Nanobody Variants Against an Exposed Strand of a Bacterial Cofactor-Biosynthesis Domain

Our target is the dinitrogenase iron-molybdenum cofactor biosynthesis domain-containing protein from Bacteria, and our binder is a nanobody. Every structure and every outcome I describe is computed; nothing here is an experimental finding.

Target sequence: MKVAIPIFGPRVSPRFDYAPGLLLFKLEDGKVVESEKFSLQAWDRLQRMQKLHDLGVQTLICGGIDGHSARILSDSGIRVIAWVAGEAEEAMRCFLRGKLRPGVELCPRCRRGQRRGRRFPWE
Starting nanobody sequence: QVQLVESGGGLVQPGGSLRLSCAASGFSVSTSNMGWFRQDPGKEREFVAALSDDGNLTAYADSVKGRFTISRDNAKNTLYLQMNNPKPEDTAVYYCARGRPGTWSVREERYEYWGQGTQVTVSS

Residues are numbered sequentially along each chain, not by an antibody scheme.

In the starting model, the nanobody's CDR3 runs along the target strand from V32 to K37. The backbones of binder residues G102, W104 and V106 hydrogen-bond to the backbones of target residues K37, S35 and V33. Between them, binder T103 lies against target E34 and E36, and the S105 side chain hydrogen-bonds to E34 and to the backbone of V33. Binder W104 covers target V32, E34 and S35. Charge pairs surround this core: binder D53 with target K37, D62 with K31, R107 with E28, and R110 with E34. In CDR2, binder N56 rests on target E89, and its backbone hydrogen-bonds to R93, while binder D54 sits uncomfortably near the like-charged E89.

1. The first variant is G55Q/N56D/W104F/S105P. Judged against the working design, its predicted hold on the target is much looser, so the start stays. The model finds no placement it can trust, leaving no new contacts to read. In the working design, binder W104 and S105 both sit on the strand, while G55 has no steady contact. One plausible factor is that proline has no hydroxyl to replace serine's hydrogen bonds to target V33 and E34. With four replacements together, none can be singled out.

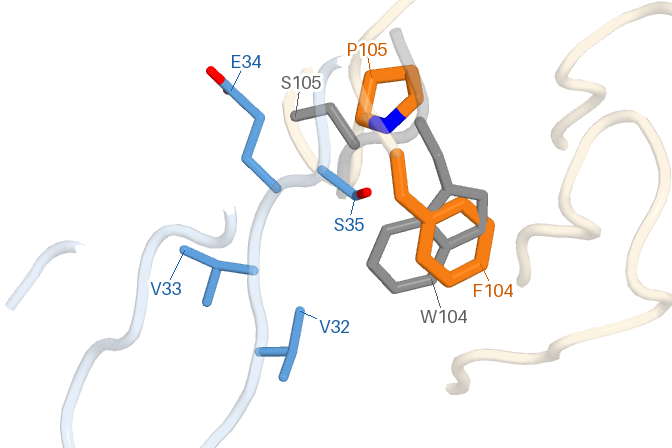
Close-up of W104F and S105P, laid onto the earlier design's pose, with target V32, V33, E34 and S35; the old side chain is gray, the new one orange and the target blue. Throughout, dashed lines are the polar contacts of just the one model drawn; some don't hold up in repeat predictions, and the text doesn't count them.

2. Next comes D53G/S105T. Predicted affinity class: compromised, and the working design is unchanged. Binder T105 keeps the serine's hydrogen bonds to target E34 and the V33 backbone, as well as its packing on E34. The visible loss is in CDR2, where D53 had a salt bridge with target K37 and G53 has no steady contact. Losing that charge pair is the likelier reason, though the two replacements aren't tested apart.

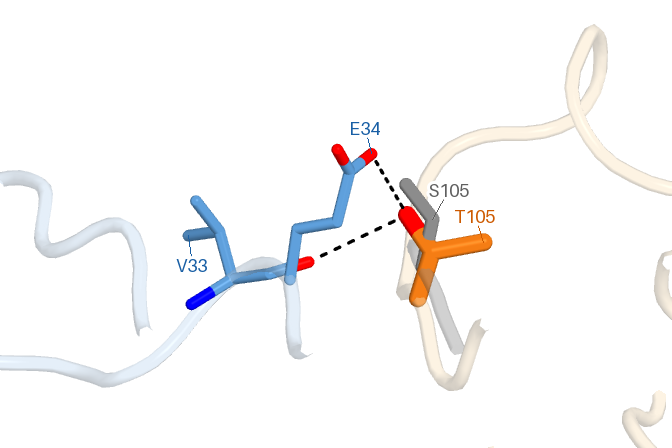
Close-up of S105T with target V33 and E34.

3. Now a single replacement, T103A. Variant versus working design: weaker, by prediction, and T103 stays. Threonine lies against target E34 and E36; alanine only grazes S35 and E36. Nearby, binder S105 also loses its hydrogen bond to the V33 backbone. Alanine's smaller side chain probably leaves this stretch of the strand less well covered.

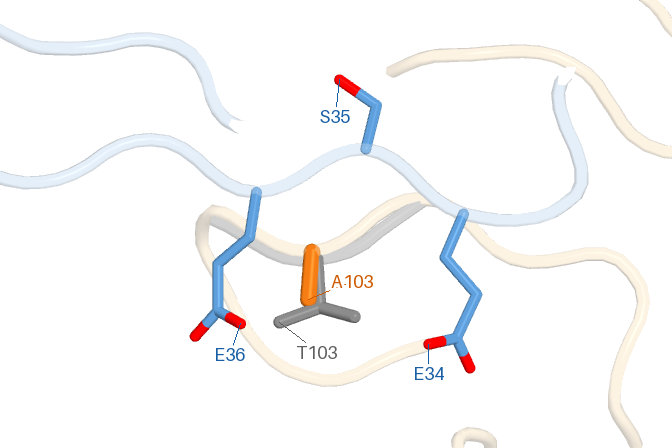
Close-up of T103A with target E34, S35 and E36.

4. Here we have G55S/V106R/R107L/R110N. If I had to sum up its predicted binding in a phrase, it'd be far worse, and the working design stands. Again the model gives no dependable pose. Before the change, binder V106 packs on target V33, while R107 and R110 form salt bridges with E28 and E34. Leucine can't replace R107's positive charge opposite E28, which may contribute, but the four changes can't be separated.

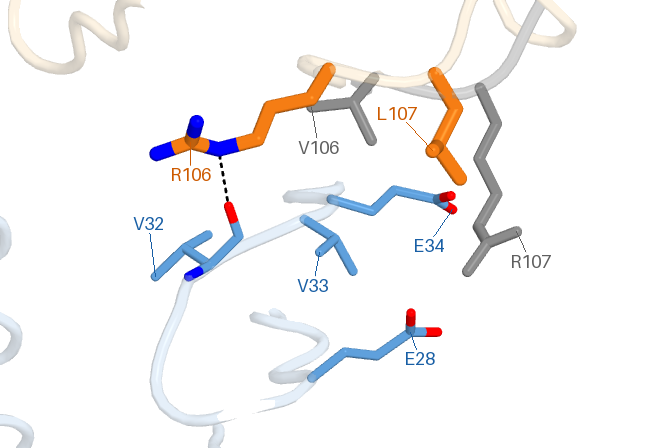
Close-up of V106R and R107L with target E28, V32, V33 and E34.

5. This one reworks CDR2: D53T/D54T/N56Q/L57G. Judged against the working design, its modelled grip is looser, and nothing carries forward. T53 loses the salt bridge to target K37. T54 removes the awkward negative charge near E89, but makes no steady contact itself. Q56 and G57 merely brush E89, and the backbone hydrogen bond from position 56 to R93 disappears. In CDR3, T103 loses its packing on E36 and W104 loses S35. The missing D53 charge pair is a reasonable partial explanation.

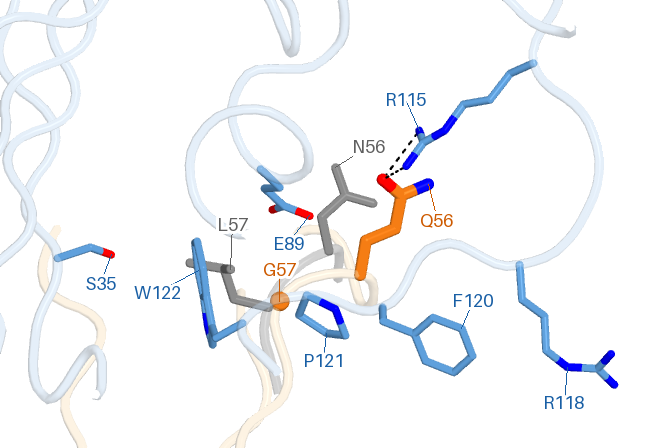
Close-up of N56Q and L57G, with target S35, E89 and W122 among the residues drawn.

6. The next variant is G55L/S105E/R107S/R110K. Predicted affinity class: severely compromised, so the working design remains. No reliable pose emerges. S105 previously hydrogen-bonds to target E34; a glutamate there puts negative charge near negative charge, a likely source of repulsion. R107S also removes the positive partner of E28, while R110K keeps a positive charge near E34. The combined result doesn't tell us how much each change matters.

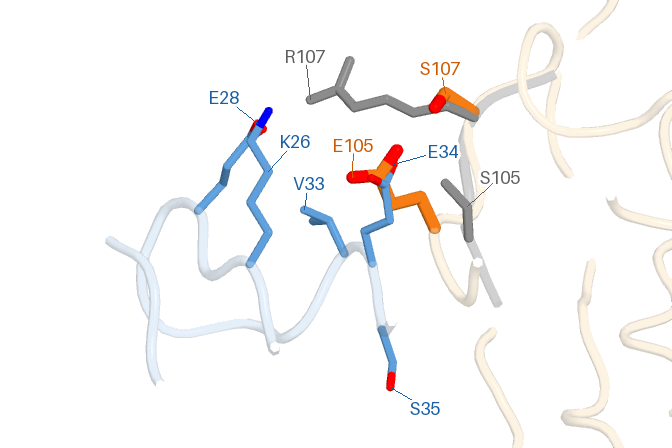
Close-up of S105E and R107S, laid onto the earlier design's pose, with target K26, E28, V33, E34 and S35.

7. Staying in CDR3, we try G102N/T103I/S105P/R107P. Variant versus working design: much weaker, as predicted, and the working design holds. The model can't place this loop with confidence. The positions involved normally supply a backbone bond to target K37, packing on E34 and E36, hydrogen bonds to V33 and E34, and a salt bridge to E28. Proline can't supply R107's charge, which may be part of the problem. This result doesn't condemn N102 or I103 individually.

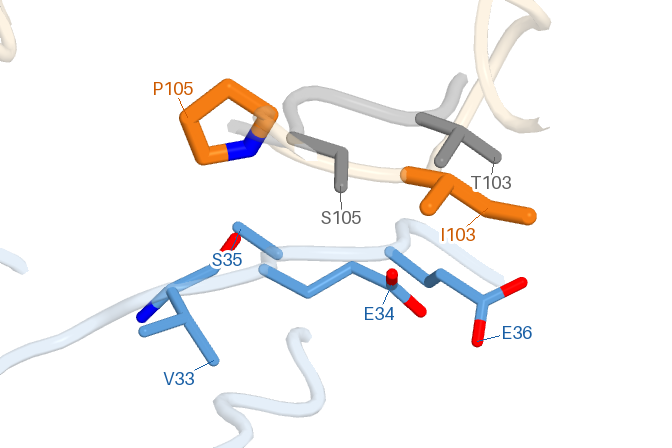
Close-up of T103I and S105P, laid onto the earlier design's pose, with target V33, E34, S35 and E36.

8. L57Y/R110N pairs a CDR2 change with one in CDR3. In a phrase, its predicted binding is far worse, and we keep the working design. Binder Y57 does gain packing on target E89, where L57 only grazed it. But N110 has a hydrogen bond to E34 in place of arginine's salt bridge and packing. W104 also loses S35, and S105 loses its bond to E34. My inference is that the tyrosine's gain doesn't cover those losses, although the contacts alone don't account for such a large drop.

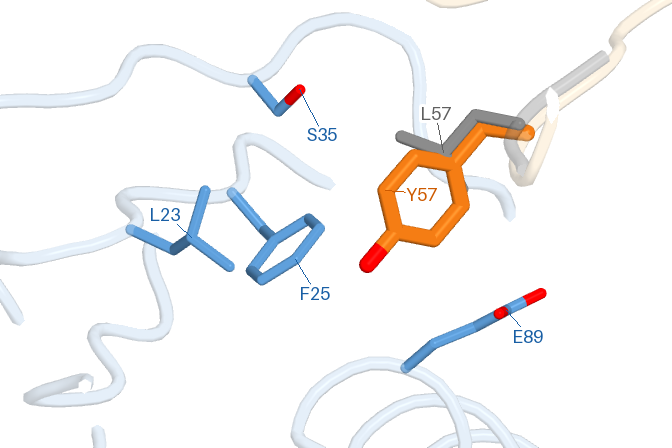
Close-up of L57Y with target L23, F25, S35 and E89.

9. T58N is another single replacement. Judged against the working design, its predicted hold is neither firmer nor looser, and T58 stays. This CDR2 position has no steady target contact before or after. Swapping one polar side chain for another here probably changes little because neither engages the target.

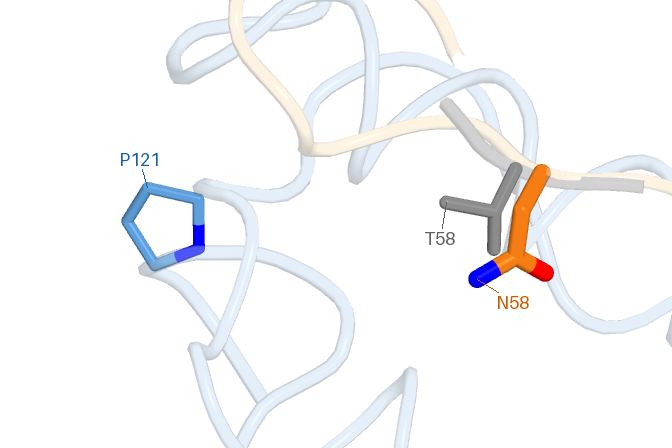
Close-up of T58N with target P121.

10. We return to position 103 with T103I alone. Predicted affinity class: improved, so I103 enters the working design. Like threonine, isoleucine packs on target E34 and E36. Its larger nonpolar side chain may cover the strand more fully, which also fits the poorer result with alanine. The list of contacts hardly changes, however, and binder R110 now sits near the like-charged K26, so the explanation is tentative.

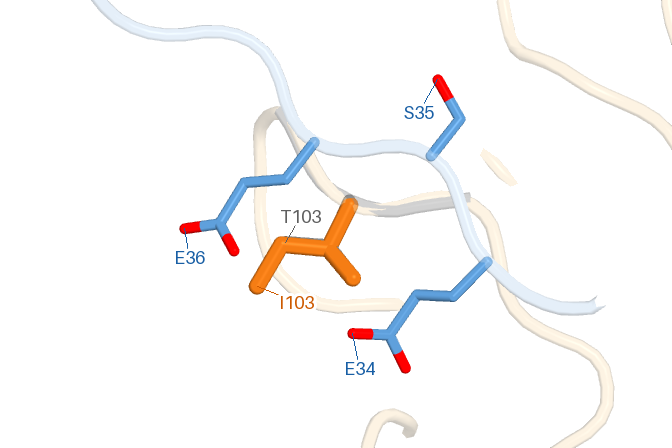
Close-up of T103I with target E34, S35 and E36.

11. On that new background comes G102H/W104R. Variant versus working design: much weaker by prediction, so neither change is kept. H102 retains the backbone bond to target K37. R104 keeps the backbone bond to S35 and adds a hydrogen bond to S35, a salt bridge to E89 and packing on W122. Yet the whole pose shifts, and D53 loses its salt bridge to K37. Arginine's new polar contacts probably don't replace the broad aromatic cover tryptophan gave V32 and E34, though G102H may matter too.

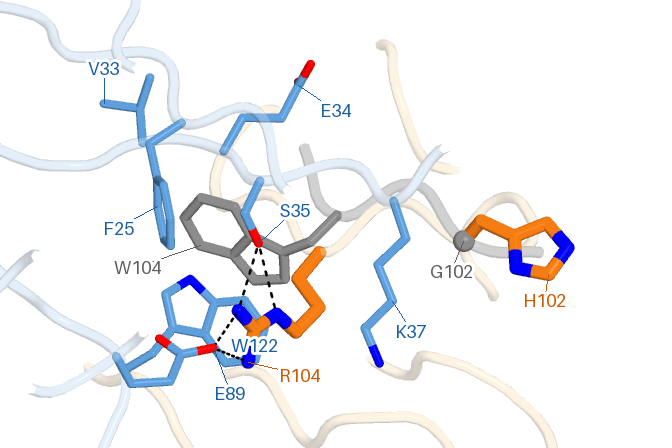
Close-up of W104R and G102H, with target S35, K37, E89 and W122 among the residues drawn.

12. Now V106I/R110G. In a word, its predicted binding is worse, and the working design is unchanged. I106 preserves both the backbone bond to target V33 and the packing against it. G110 has no steady contact, whereas R110 had a salt bridge with E34 and packed on it. W104 also loses its contact with S35. Those losses together plausibly outweigh the preserved fit at position 106.

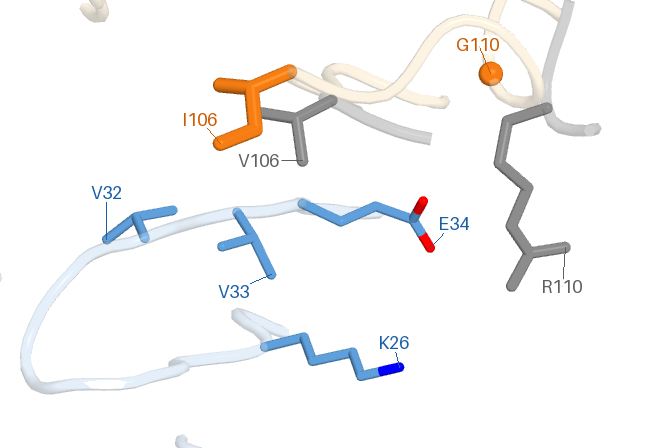
Close-up of V106I and R110G with target K26, V32, V33 and E34.

13. R110L tests that arginine position alone. Judged against the working design, its modelled grip is much looser, and R110 remains. Leucine barely reaches target E34, so the salt bridge and the packing are both gone; so is the like-charge crowding with K26. A bulky nonpolar side chain is probably a poor match for these charged neighbors.

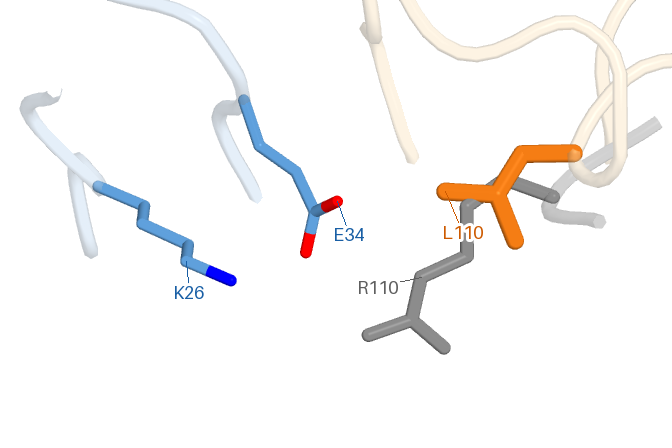
Close-up of R110L with target K26 and E34.

14. G55I/G102N joins CDR2 and CDR3 again. Predicted affinity class: improved, and both replacements carry forward. I55 packs on target L23, where glycine had no steady contact. N102 keeps the backbone bond to K37 and adds packing on it. Around them, D54 leaves its unfavorable spot near E89 and forms a salt bridge with K37, while L57 packs on F25. W104 gives up S35. Nonpolar contact between I55 and L23 likely helps, but the two changes share the credit.

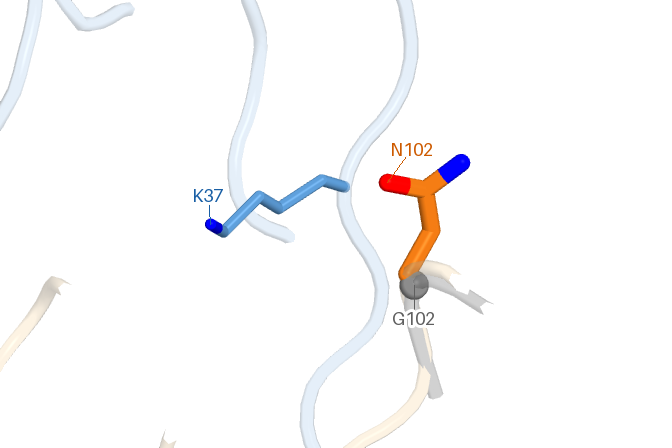
Close-up of G102N with target K37.

15. The next variant is S30R/N56G/V106I/E109S. Variant versus working design: stronger, again by prediction, and all four changes are adopted. Positions 30 and 109 have no steady target contact before or after. G56, like N56 just before it, only skims E89, and I106 retains the valine's contacts with V33. The one listed gain is I55 packing on target P10. The contacts don't clearly explain the improvement, and no single replacement earns the credit.

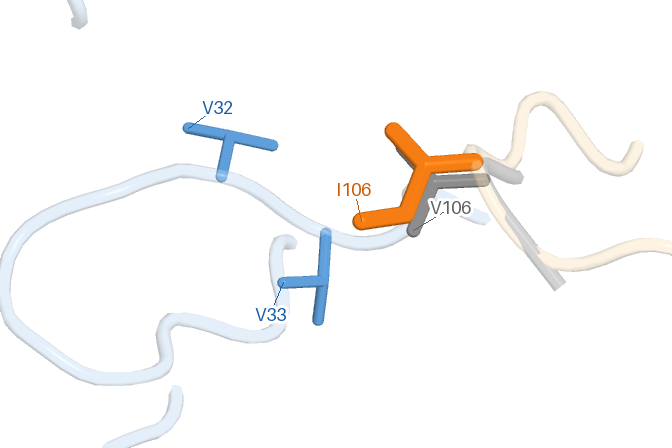
Close-up of V106I with target V32 and V33.

16. Last, T58I/R110A. In a word, its predicted binding is neutral, so the working design stays as it is. I58 still makes no steady contact. A110 loses R110's salt bridge and packing on target E34, along with the nearby like charge of K26. Meanwhile W104 regains S35 and I55 loses P10. These gains and losses may roughly cancel.

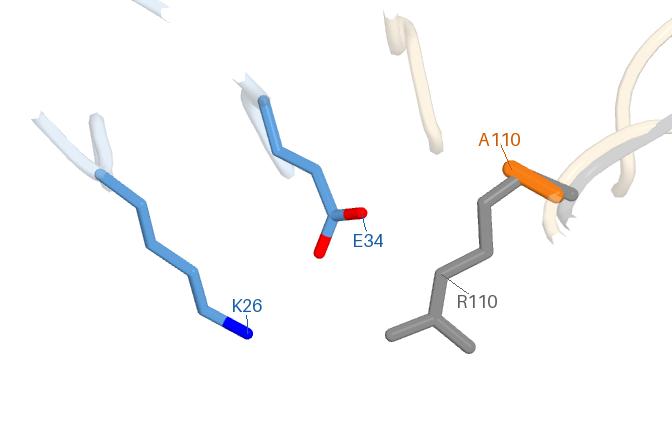
Close-up of R110A with target K26 and E34.

The working design after the last trial is therefore the S30R/N56G/V106I/E109S variant, which also carries T103I and G55I/G102N. It is predicted to bind far better than the start.

Final nanobody sequence: QVQLVESGGGLVQPGGSLRLSCAASGFSVRTSNMGWFRQDPGKEREFVAALSDDIGLTAYADSVKGRFTISRDNAKNTLYLQMNNPKPEDTAVYYCARGRPNIWSIRESRYEYWGQGTQVTVSS

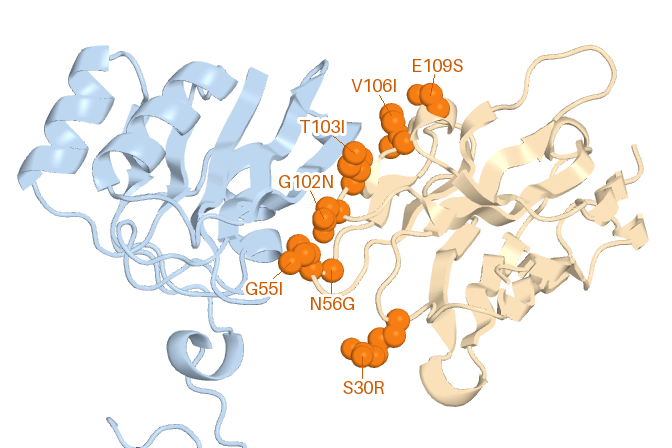
The whole final complex, with the target pale blue, the binder pale orange and the side chains that differ from the start shown as orange spheres.

So what does this target want? The predictions favor a CDR3 that runs along the V32 to K37 strand and keeps its backbone bonds. At position 103, they favor a nonpolar side chain with some size: isoleucine over threonine, and threonine over alanine. Position 106 suits valine or isoleucine against target V33. At 104, tryptophan is the safest choice, since both variants that replace it do much worse, though always with other changes. Serine at 105 fits its hydrogen bonds to V33 and E34; proline and glutamate appear only in failing combinations.

Charge should complement the target. Keeping D53 opposite K37 and R107 opposite E28 looks prudent, because every variant that loses either one scores worse, again in combinations. Position 110 is subtler: leucine alone is strongly disfavored, yet alanine is tolerated in the final background alongside T58I, so arginine's salt bridge isn't strictly essential.

In CDR2, isoleucine at 55 can reach target L23 and P10, and asparagine at 102 can pack on K37, but their benefit is known only as a pair. Position 58 seems open to change. Above all, the predictions advise against putting negative charge beside E34, or giving up the strand contacts for new ones at the edge.